# Side-chain changes in a minibinder against a bacterial IS200-like transposase domain

The target, a bacterial transposase IS200-like domain-containing protein, had the sequence: MSHSFTKLWIHAIWATKNRQELIDFSIEKTVYDYIHNELIDLDCPARIINGMPDHIHVLFLLNPKKSLSDVIRQAKGGSSHCINGVNLIPEKFAWQTGYAAFAVSESQLDAVYNYIKNQKQHHLKKNGQDEFDDFVKLHGLNTP

The 63-residue starting minibinder had the sequence: QKFKDSAEFEGDDAFLLRLYVYHQADLYKKHGMSKEDVIEEISKNANLSREEAERLLEEAIRR

In silico complex, binder last:
């Protein structure tokens, strides 16, 4: 009942197959645009897409008529098809199977947006444990 | 509202799995979900044995 009236913002994360660093900075905007367009076609508009050569973060509004898994599968499948269709990347491109996705409250939207916006800064001088700790703090999962 | 619906996970990526398990541990600690229900959700969504899901949850609770 109440879930049919609630805006559902989603922070979704997925990686390139085997975490290969395939998304060069010179082509990343084209990759992000493919994902953006898939999400627009699903009526799941993205507020921001950013990432690194081996993974993507997306903040989008989930269409209440669609399942989250179907939306993510279509965005991944459609974008990989476009990437391969124009030979944007020399190797055959594939996303890794799977994802993580987290509901984002309206009070957390700006914090999540800025976290995603600053992805390149997060990775310049940080290792995987530091990235994990930052995410845990962002979502309020690390309580002293 | 159902707090267990606040996150989804699929696949076998170790980093993403760890994030998901920490989220599920928070449901147990802060939102009153039973430990057994959290273990079952992790086991189902991450395609892990109950024993493996329990081990991961215990590690997340202790940290």
């Amino acid at each position: 009942m109440s879930h049919s009236f609630t805006k559902l913002w989603i922070h979704a994360i997925w990686a390139t197959k085997n975490r290969q660093e395939l998304i060069d900075f010179s082509i990343e905007k084209t990759v992000y645009d493919y994902i953006h367009n898939e999400l627009i076609d699903l009526d799941c508009p993205a507020r921001i897409i950013n990432g690194m050569p081996d993974h993507i973060h997306v903040l989008f509004l989930l269409n209440p008529k669609k399942s989250l898994s179907d939306v993510i599968r279509q965005a991944k499948g459609g974008s990989s098809h476009c990437i391969n269709g124009v030979n944007l990347i020399p190797e055959k491109f594939a996303w890794q199977t799977g994802y993580a996705a987290f509901a984002v409250s309206e009070s957390q939207l700006d914090a999540v947006y800025n976290y995603i916006k600053n992805q390149k800064q997060h990775h310049l001088k940080k290792n995987g444990q530091d990235e994990f700790d930052d995410f845990v703090k962002l979502h309020g999962l690390n309580t002293p | 509202q159902k707090f267990k619906d606040s996150a989804e996970f699929e696949g076998d990526d170790a980093f993403l799995l760890r994030l998901y398990v920490y989220h599920q541990a928070d449901l147990y600690k802060k939102h009153g979900m039973s430990k057994e229900d959290v273990i079952e959700e992790i086991s189902k969504n991450a395609n892990l044995s109950r024993e493996e899901a329990e081990r991961l949850l215990e590690e997340a609770i202790r940290r």

The site combined a β-sheet with a neighbouring helix. The binder's strand and the loop before it paired with the backbone of target Tyr99, Ala101 and Ala103. Its first helix covered a hydrophobic surface that included target Ile13 and Phe102 on the sheet and Phe132, Phe135 and Val136 on the helix. All structures and effects described here were computed for the binding interface, and none was measured.

## 1. Leu16 and Lys30

The first mutant carried glutamine in place of Leu16, which lay against target Ile13, Tyr99 and Ala100, and alanine in place of Lys30, which hydrogen-bonded to the backbone of target Gly140. The predicted effect was strongly negative, and the starting design remained the current lead. No reliable complex emerged, perhaps because a polar amide suited the hydrophobic sheet poorly, although either change could have been responsible.

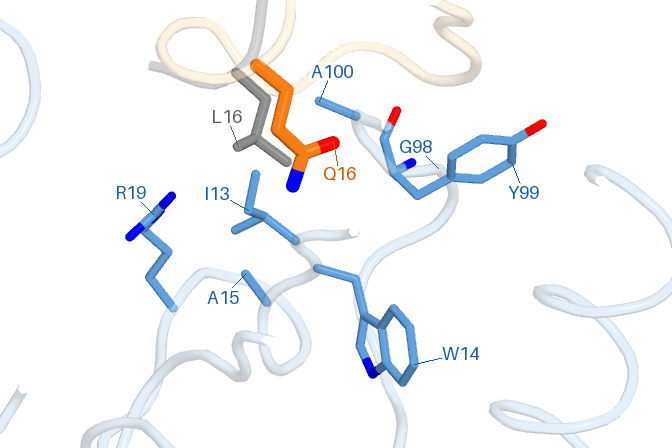
Glutamine in place of Leu16 near target Ile13, Tyr99 and Ala100, with the old side chain gray, the new one orange and target residues blue. Only one of the repeated predictions is pictured each time, with dashes for its possible hydrogen bonds; a bond that most other predictions lack is treated as absent in the text.

## 2. Ala7 and Tyr22

Proline was put in place of Ala7, which touched target Phe102, and isoleucine in place of Tyr22, which rested on target Phe132 and Val136. Predicted affinity was far lower, and the binder's position became uncertain. Proline lacks an amide hydrogen and may have distorted the pairing strand, though isoleucine's part was not isolated.

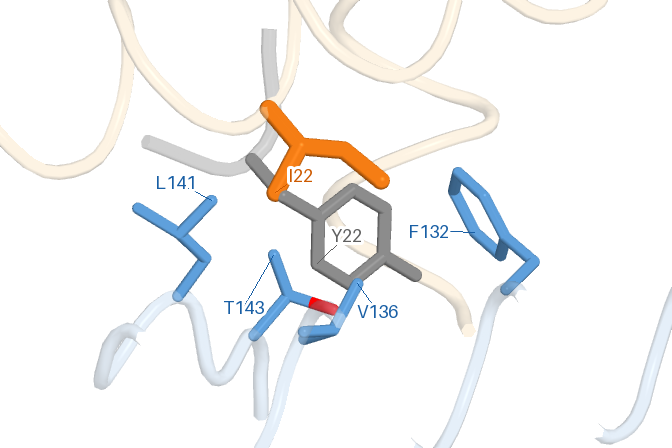
Isoleucine in place of Tyr22, beside target Phe132 and Val136.

## 3. Asp13 and Asp26

This mutant had glutamine in place of Asp13, the salt-bridge partner of target Arg19, and phenylalanine in place of Asp26, which contacted target Leu141. The pair was predicted to impair binding severely and gave no dependable pose. Loss of the charge pairing was one possible cause.

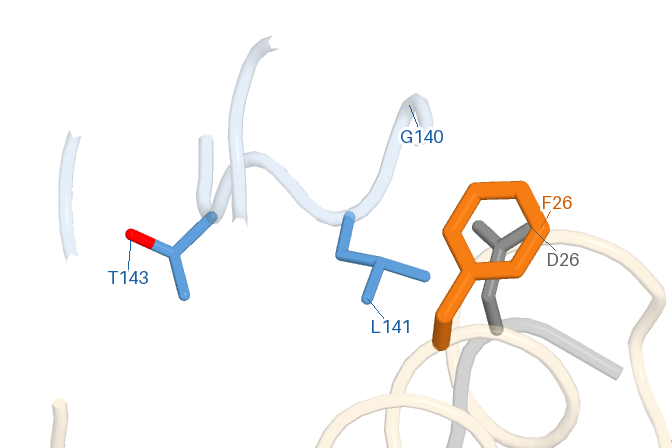
Phenylalanine in place of Asp26, near target Gly140, Leu141 and Thr143.

## 4. Phe9 and Asp26

Phenylalanine in place of Asp26, beside target Leu141, was now combined with leucine in place of Phe9, which only grazed target Tyr99 and Ala100. Predicted affinity was much lower, with no trustworthy complex. Suspicion fell on the recurring Phe26, but Phe9 might also have supported the binder's own fold.

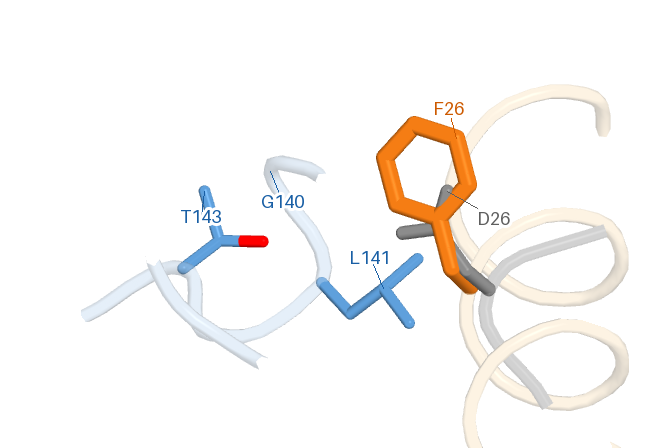
Phenylalanine in place of Asp26, overlaid on the earlier pose near target Leu141.

## 5. Ser6 and Arg18

Valine stood in place of Ser6, whose backbone paired with target Ala103, and leucine in place of Arg18, which hydrogen-bonded to target Gln129 and leaned on Phe132. A large negative effect was predicted. The binder could not be placed reliably, so no contacts were available to explain it.

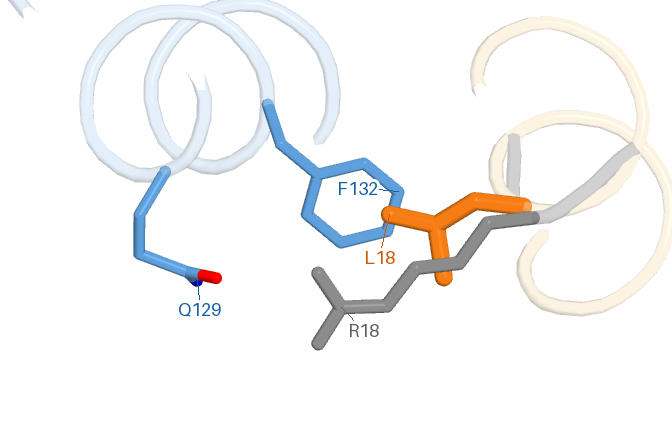
Leucine in place of Arg18, overlaid on the earlier pose near target Gln129 and Phe132.

## 6. Leu16 and Lys30 revisited

The changes were valine in place of Leu16, on target Ile13, Tyr99 and Ala100, and arginine in place of Lys30, the partner of target Gly140. They were predicted to impair binding greatly and left the pose unresolved. Both preserved chemical character, suggesting that shape mattered; valine may have been too short to reach the sheet.

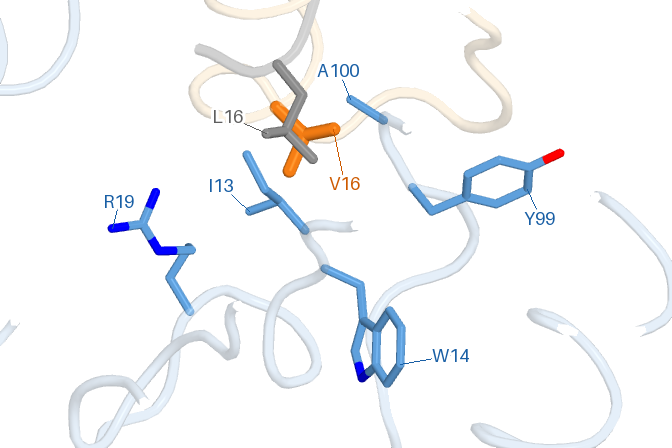
Valine in place of Leu16, facing target Ile13, Tyr99 and Ala100.

## 7. Leu16 and Leu19

Isoleucine went in place of both Leu16, over target Ile13, Tyr99 and Ala100, and Leu19, against target Phe132 and Phe135. Predicted affinity was far lower, and no credible arrangement was found. Size was conserved, so the likely difficulty at either position was branching at the β-carbon, which alters packing and suits helices less well.

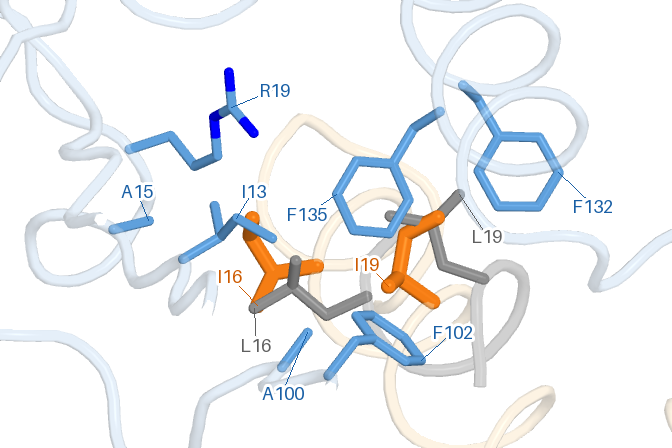
Isoleucine in place of Leu16 and Leu19, near target Ile13, Phe132 and Phe135.

## 8. Glu8 and Leu19

Valine was introduced in place of Glu8, which touched target Leu68, hydrogen-bonded to Tyr99 and paired with Ala101. With it came phenylalanine in place of Leu19, which met target Phe132 and Phe135. The predicted effect was positive, and this mutant became the current lead.

Phe19 kept both aromatic partners and also reached target Ile13, His57, Phe102 and Glu131. Val8 retained the backbone pairing and lay against target Leu68 and Tyr99. The pose shifted: binder Asp13 traded its salt bridge for contact with target Gln96, Phe15 moved from target Glu131 to Arg19, and Glu10 gained a hydrogen bond to target Tyr99. The larger ring plausibly filled the space between sheet and helix, while valine favors strands, but their contributions were not separated.

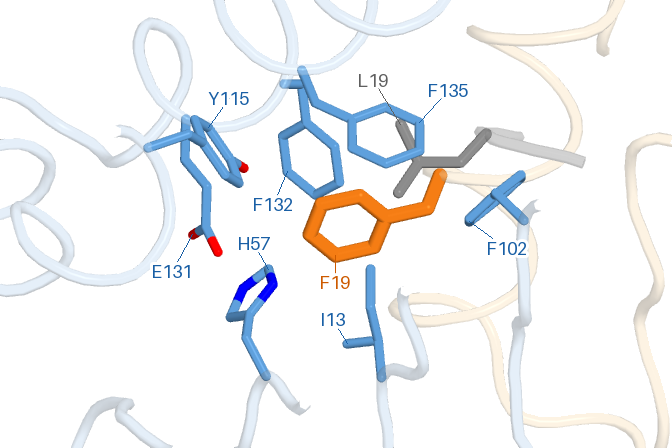
Phenylalanine in place of Leu19, among target Ile13, His57, Phe102, Phe132 and Phe135.

## 9. Ser6 and Phe19

Next came methionine in place of Ser6, the backbone partner of target Ala103, and asparagine in place of Phe19, in the target's largely aromatic pocket. Against the new lead, predicted affinity was much lower. No convincing complex formed, probably because a small polar side chain could not replace the ring's packing.

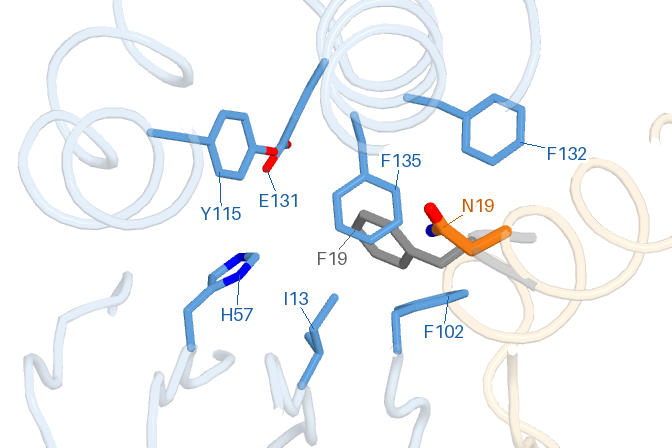
Asparagine in place of Phe19, near target Phe102, Phe132 and Phe135.

## 10. Val8 and Phe19

Glutamate returned in place of Val8, which contacted target Leu68, Tyr99 and Ala101, alongside lysine in place of the pocket residue Phe19. The predicted effect was sharply negative, and the pose was indeterminate. Because the starting design had accommodated Glu8, burying lysine's charge was the likelier problem.

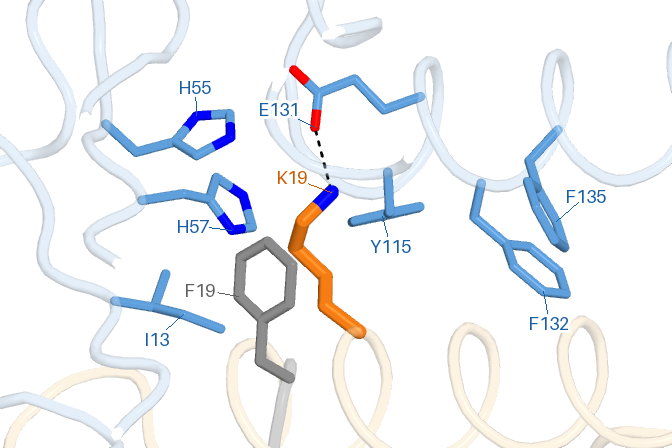
Lysine in place of Phe19, near target Ile13, His57, Glu131 and Phe135.

## 11. Arg18 and His31

Histidine was tried in place of Arg18, which engaged target Gln129 and Phe132, with methionine in place of His31, which by now touched and hydrogen-bonded to target Thr143. These changes were predicted to impair binding severely. His18 kept only the Phe132 contact, and Met31 found no lasting partner. Losing hydrogen bonds at two separate points may have loosened the interface.

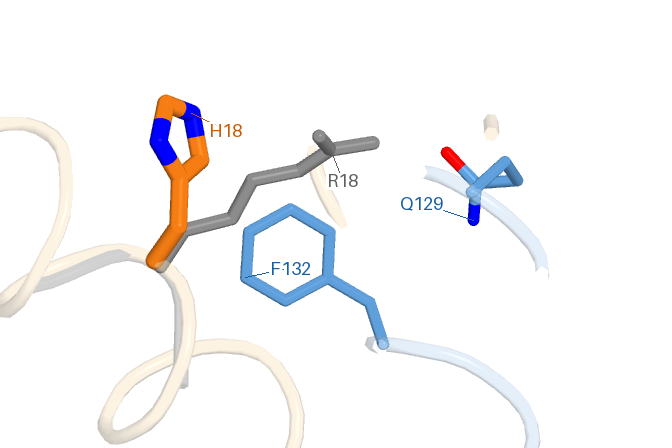
Histidine in place of Arg18, beside target Gln129 and Phe132.

## 12. Ser6 and Tyr22

This mutant combined glycine in place of Ser6, paired with target Ala103, and leucine in place of Tyr22, which hydrogen-bonded to target Gln129 and covered Phe132 and Val136. Predicted affinity was higher, and both changes entered the current lead.

Leu22 gave up the hydrogen bond but contacted target Phe135 as well as Phe132 and Val136. Gly6 kept its backbone pairing, and binder Phe3 gained contacts with target Ile10, Leu68 and Ala101. Glycine's flexibility may have let the amino terminus settle onto the target, and leucine may have fitted the hydrophobic helix face better; neither was tested alone.

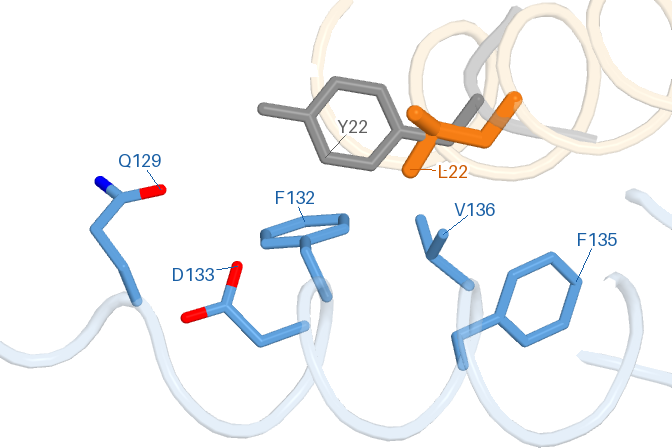
Leucine in place of Tyr22, against target Phe132, Phe135 and Val136.

## 13. Lys2 and Tyr20

Serine went in place of Lys2, which had no persistent target contact, and phenylalanine in place of Tyr20, which brushed target Phe102. The mutant was predicted to improve binding and became the current lead. Neither new residue added contacts. Elsewhere, binder Arg63 formed a salt bridge with target Asp133 and His31 settled against target Thr143, while Val8 lost its contact with target Tyr99. The benefit was presumably indirect.

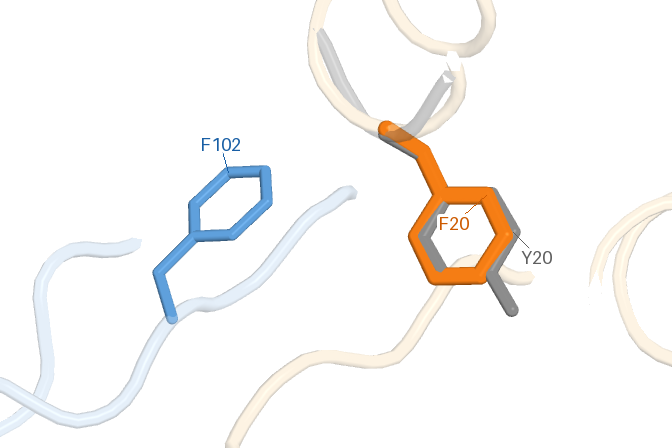
Phenylalanine in place of Tyr20, near target Phe102.

## 14. Val8 and Asp13

Isoleucine was placed in the strand in place of Val8, which paired with and touched target Ala101, and threonine in place of Asp13, beside target Gln96. The predicted effect was large and negative. Without a reliable pose the cause remained open, though aspartate may have stabilized the start of the binder's helix.

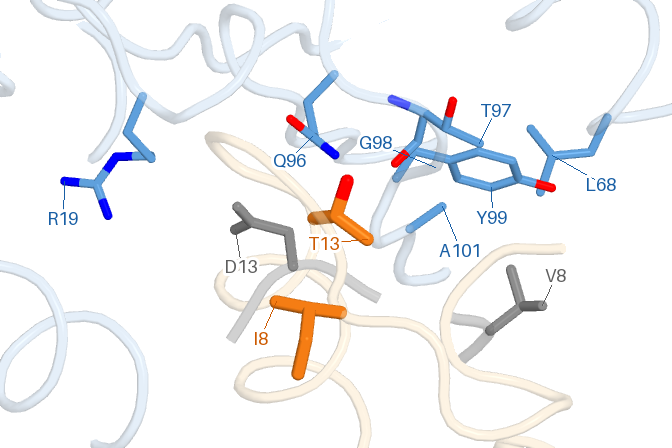
Isoleucine in place of Val8 and threonine in place of Asp13, overlaid on the earlier pose near target Gln96, Tyr99 and Ala101.

## 15. His23 and Arg63

The mutant had phenylalanine in place of His23, which lay on target Phe102 and His139, and glutamine in place of Arg63, the partner of target Asp133. Predicted affinity was essentially unchanged, and the current lead was kept. Phe23 preserved both ring contacts, but the salt bridge disappeared, as did contacts from Phe3 to target Ala101 and from His31 to target Thr143. Either these mattered little or the changes offset each other.

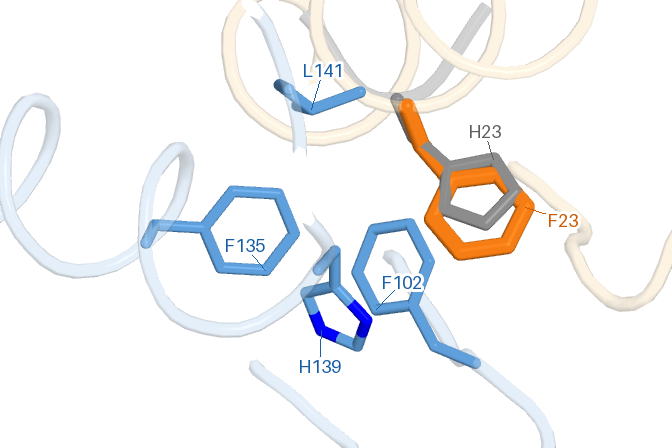
Phenylalanine in place of His23, beside target Phe102 and His139.

## 16. Val8 and Arg18

Leucine in place of Val8, on target Ala101, accompanied histidine in place of Arg18, which now touched only target Phe132. Predicted affinity was lower, and neither change was kept. Leu8 maintained the backbone pairing but packed against target Tyr99, while His18 stayed on Phe132. These similar contacts explained little, although both mutants containing His18 had fared worse.

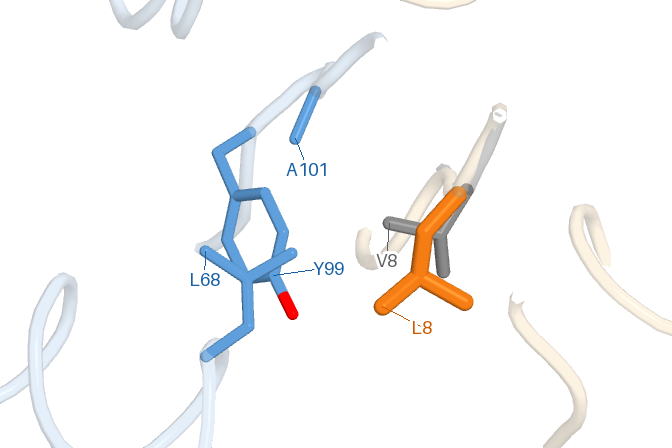
Leucine in place of Val8, near target Leu68, Tyr99 and Ala101.

## The resulting design and the target's preferences

The best design was mutant 13, with the sequence: QSFKDGAVFEGDDAFLLRFFVLHQADLYKKHGMSKEDVIEEISKNANLSREEAERLLEEAIRR

It carried Ser2, Gly6, Val8, Phe19, Phe20 and Leu22. Its interface was modelled with confidence, and its predicted affinity was far higher than that of the starting design.

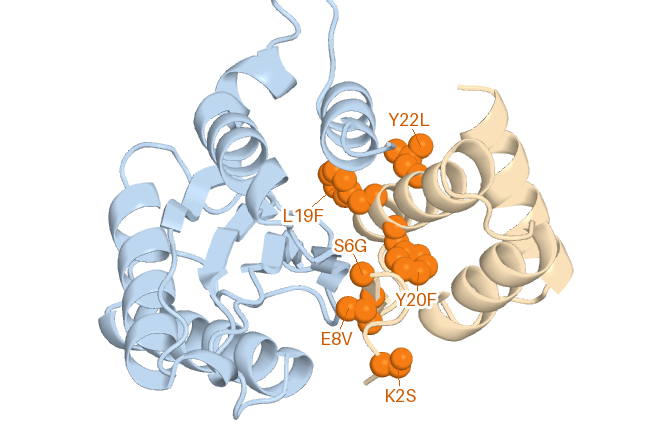
The final complex, with the target pale blue, the binder pale orange and side chains differing from the start as orange spheres.

The predictions favored a binder that paired with the target backbone from Tyr99 to Ala103, using compact residues at positions 6 to 8, with Phe3 lying on the adjacent hydrophobic surface. On the binder's helix they favored leucine at 16 over target Ile13 and Tyr99, phenylalanine at 19 between the target's sheet and helix, and leucine at 22 against target Phe132 and Val136. Position 23 appeared to accept either histidine or phenylalanine, while Asp13, Arg18 and His31 were best retained.

The predictions disfavored mutants with polar or β-branched residues at 16 or 19, proline in the strand, histidine at 18 or phenylalanine at 26. Because changes always came in pairs, each of these preferences remained an inference.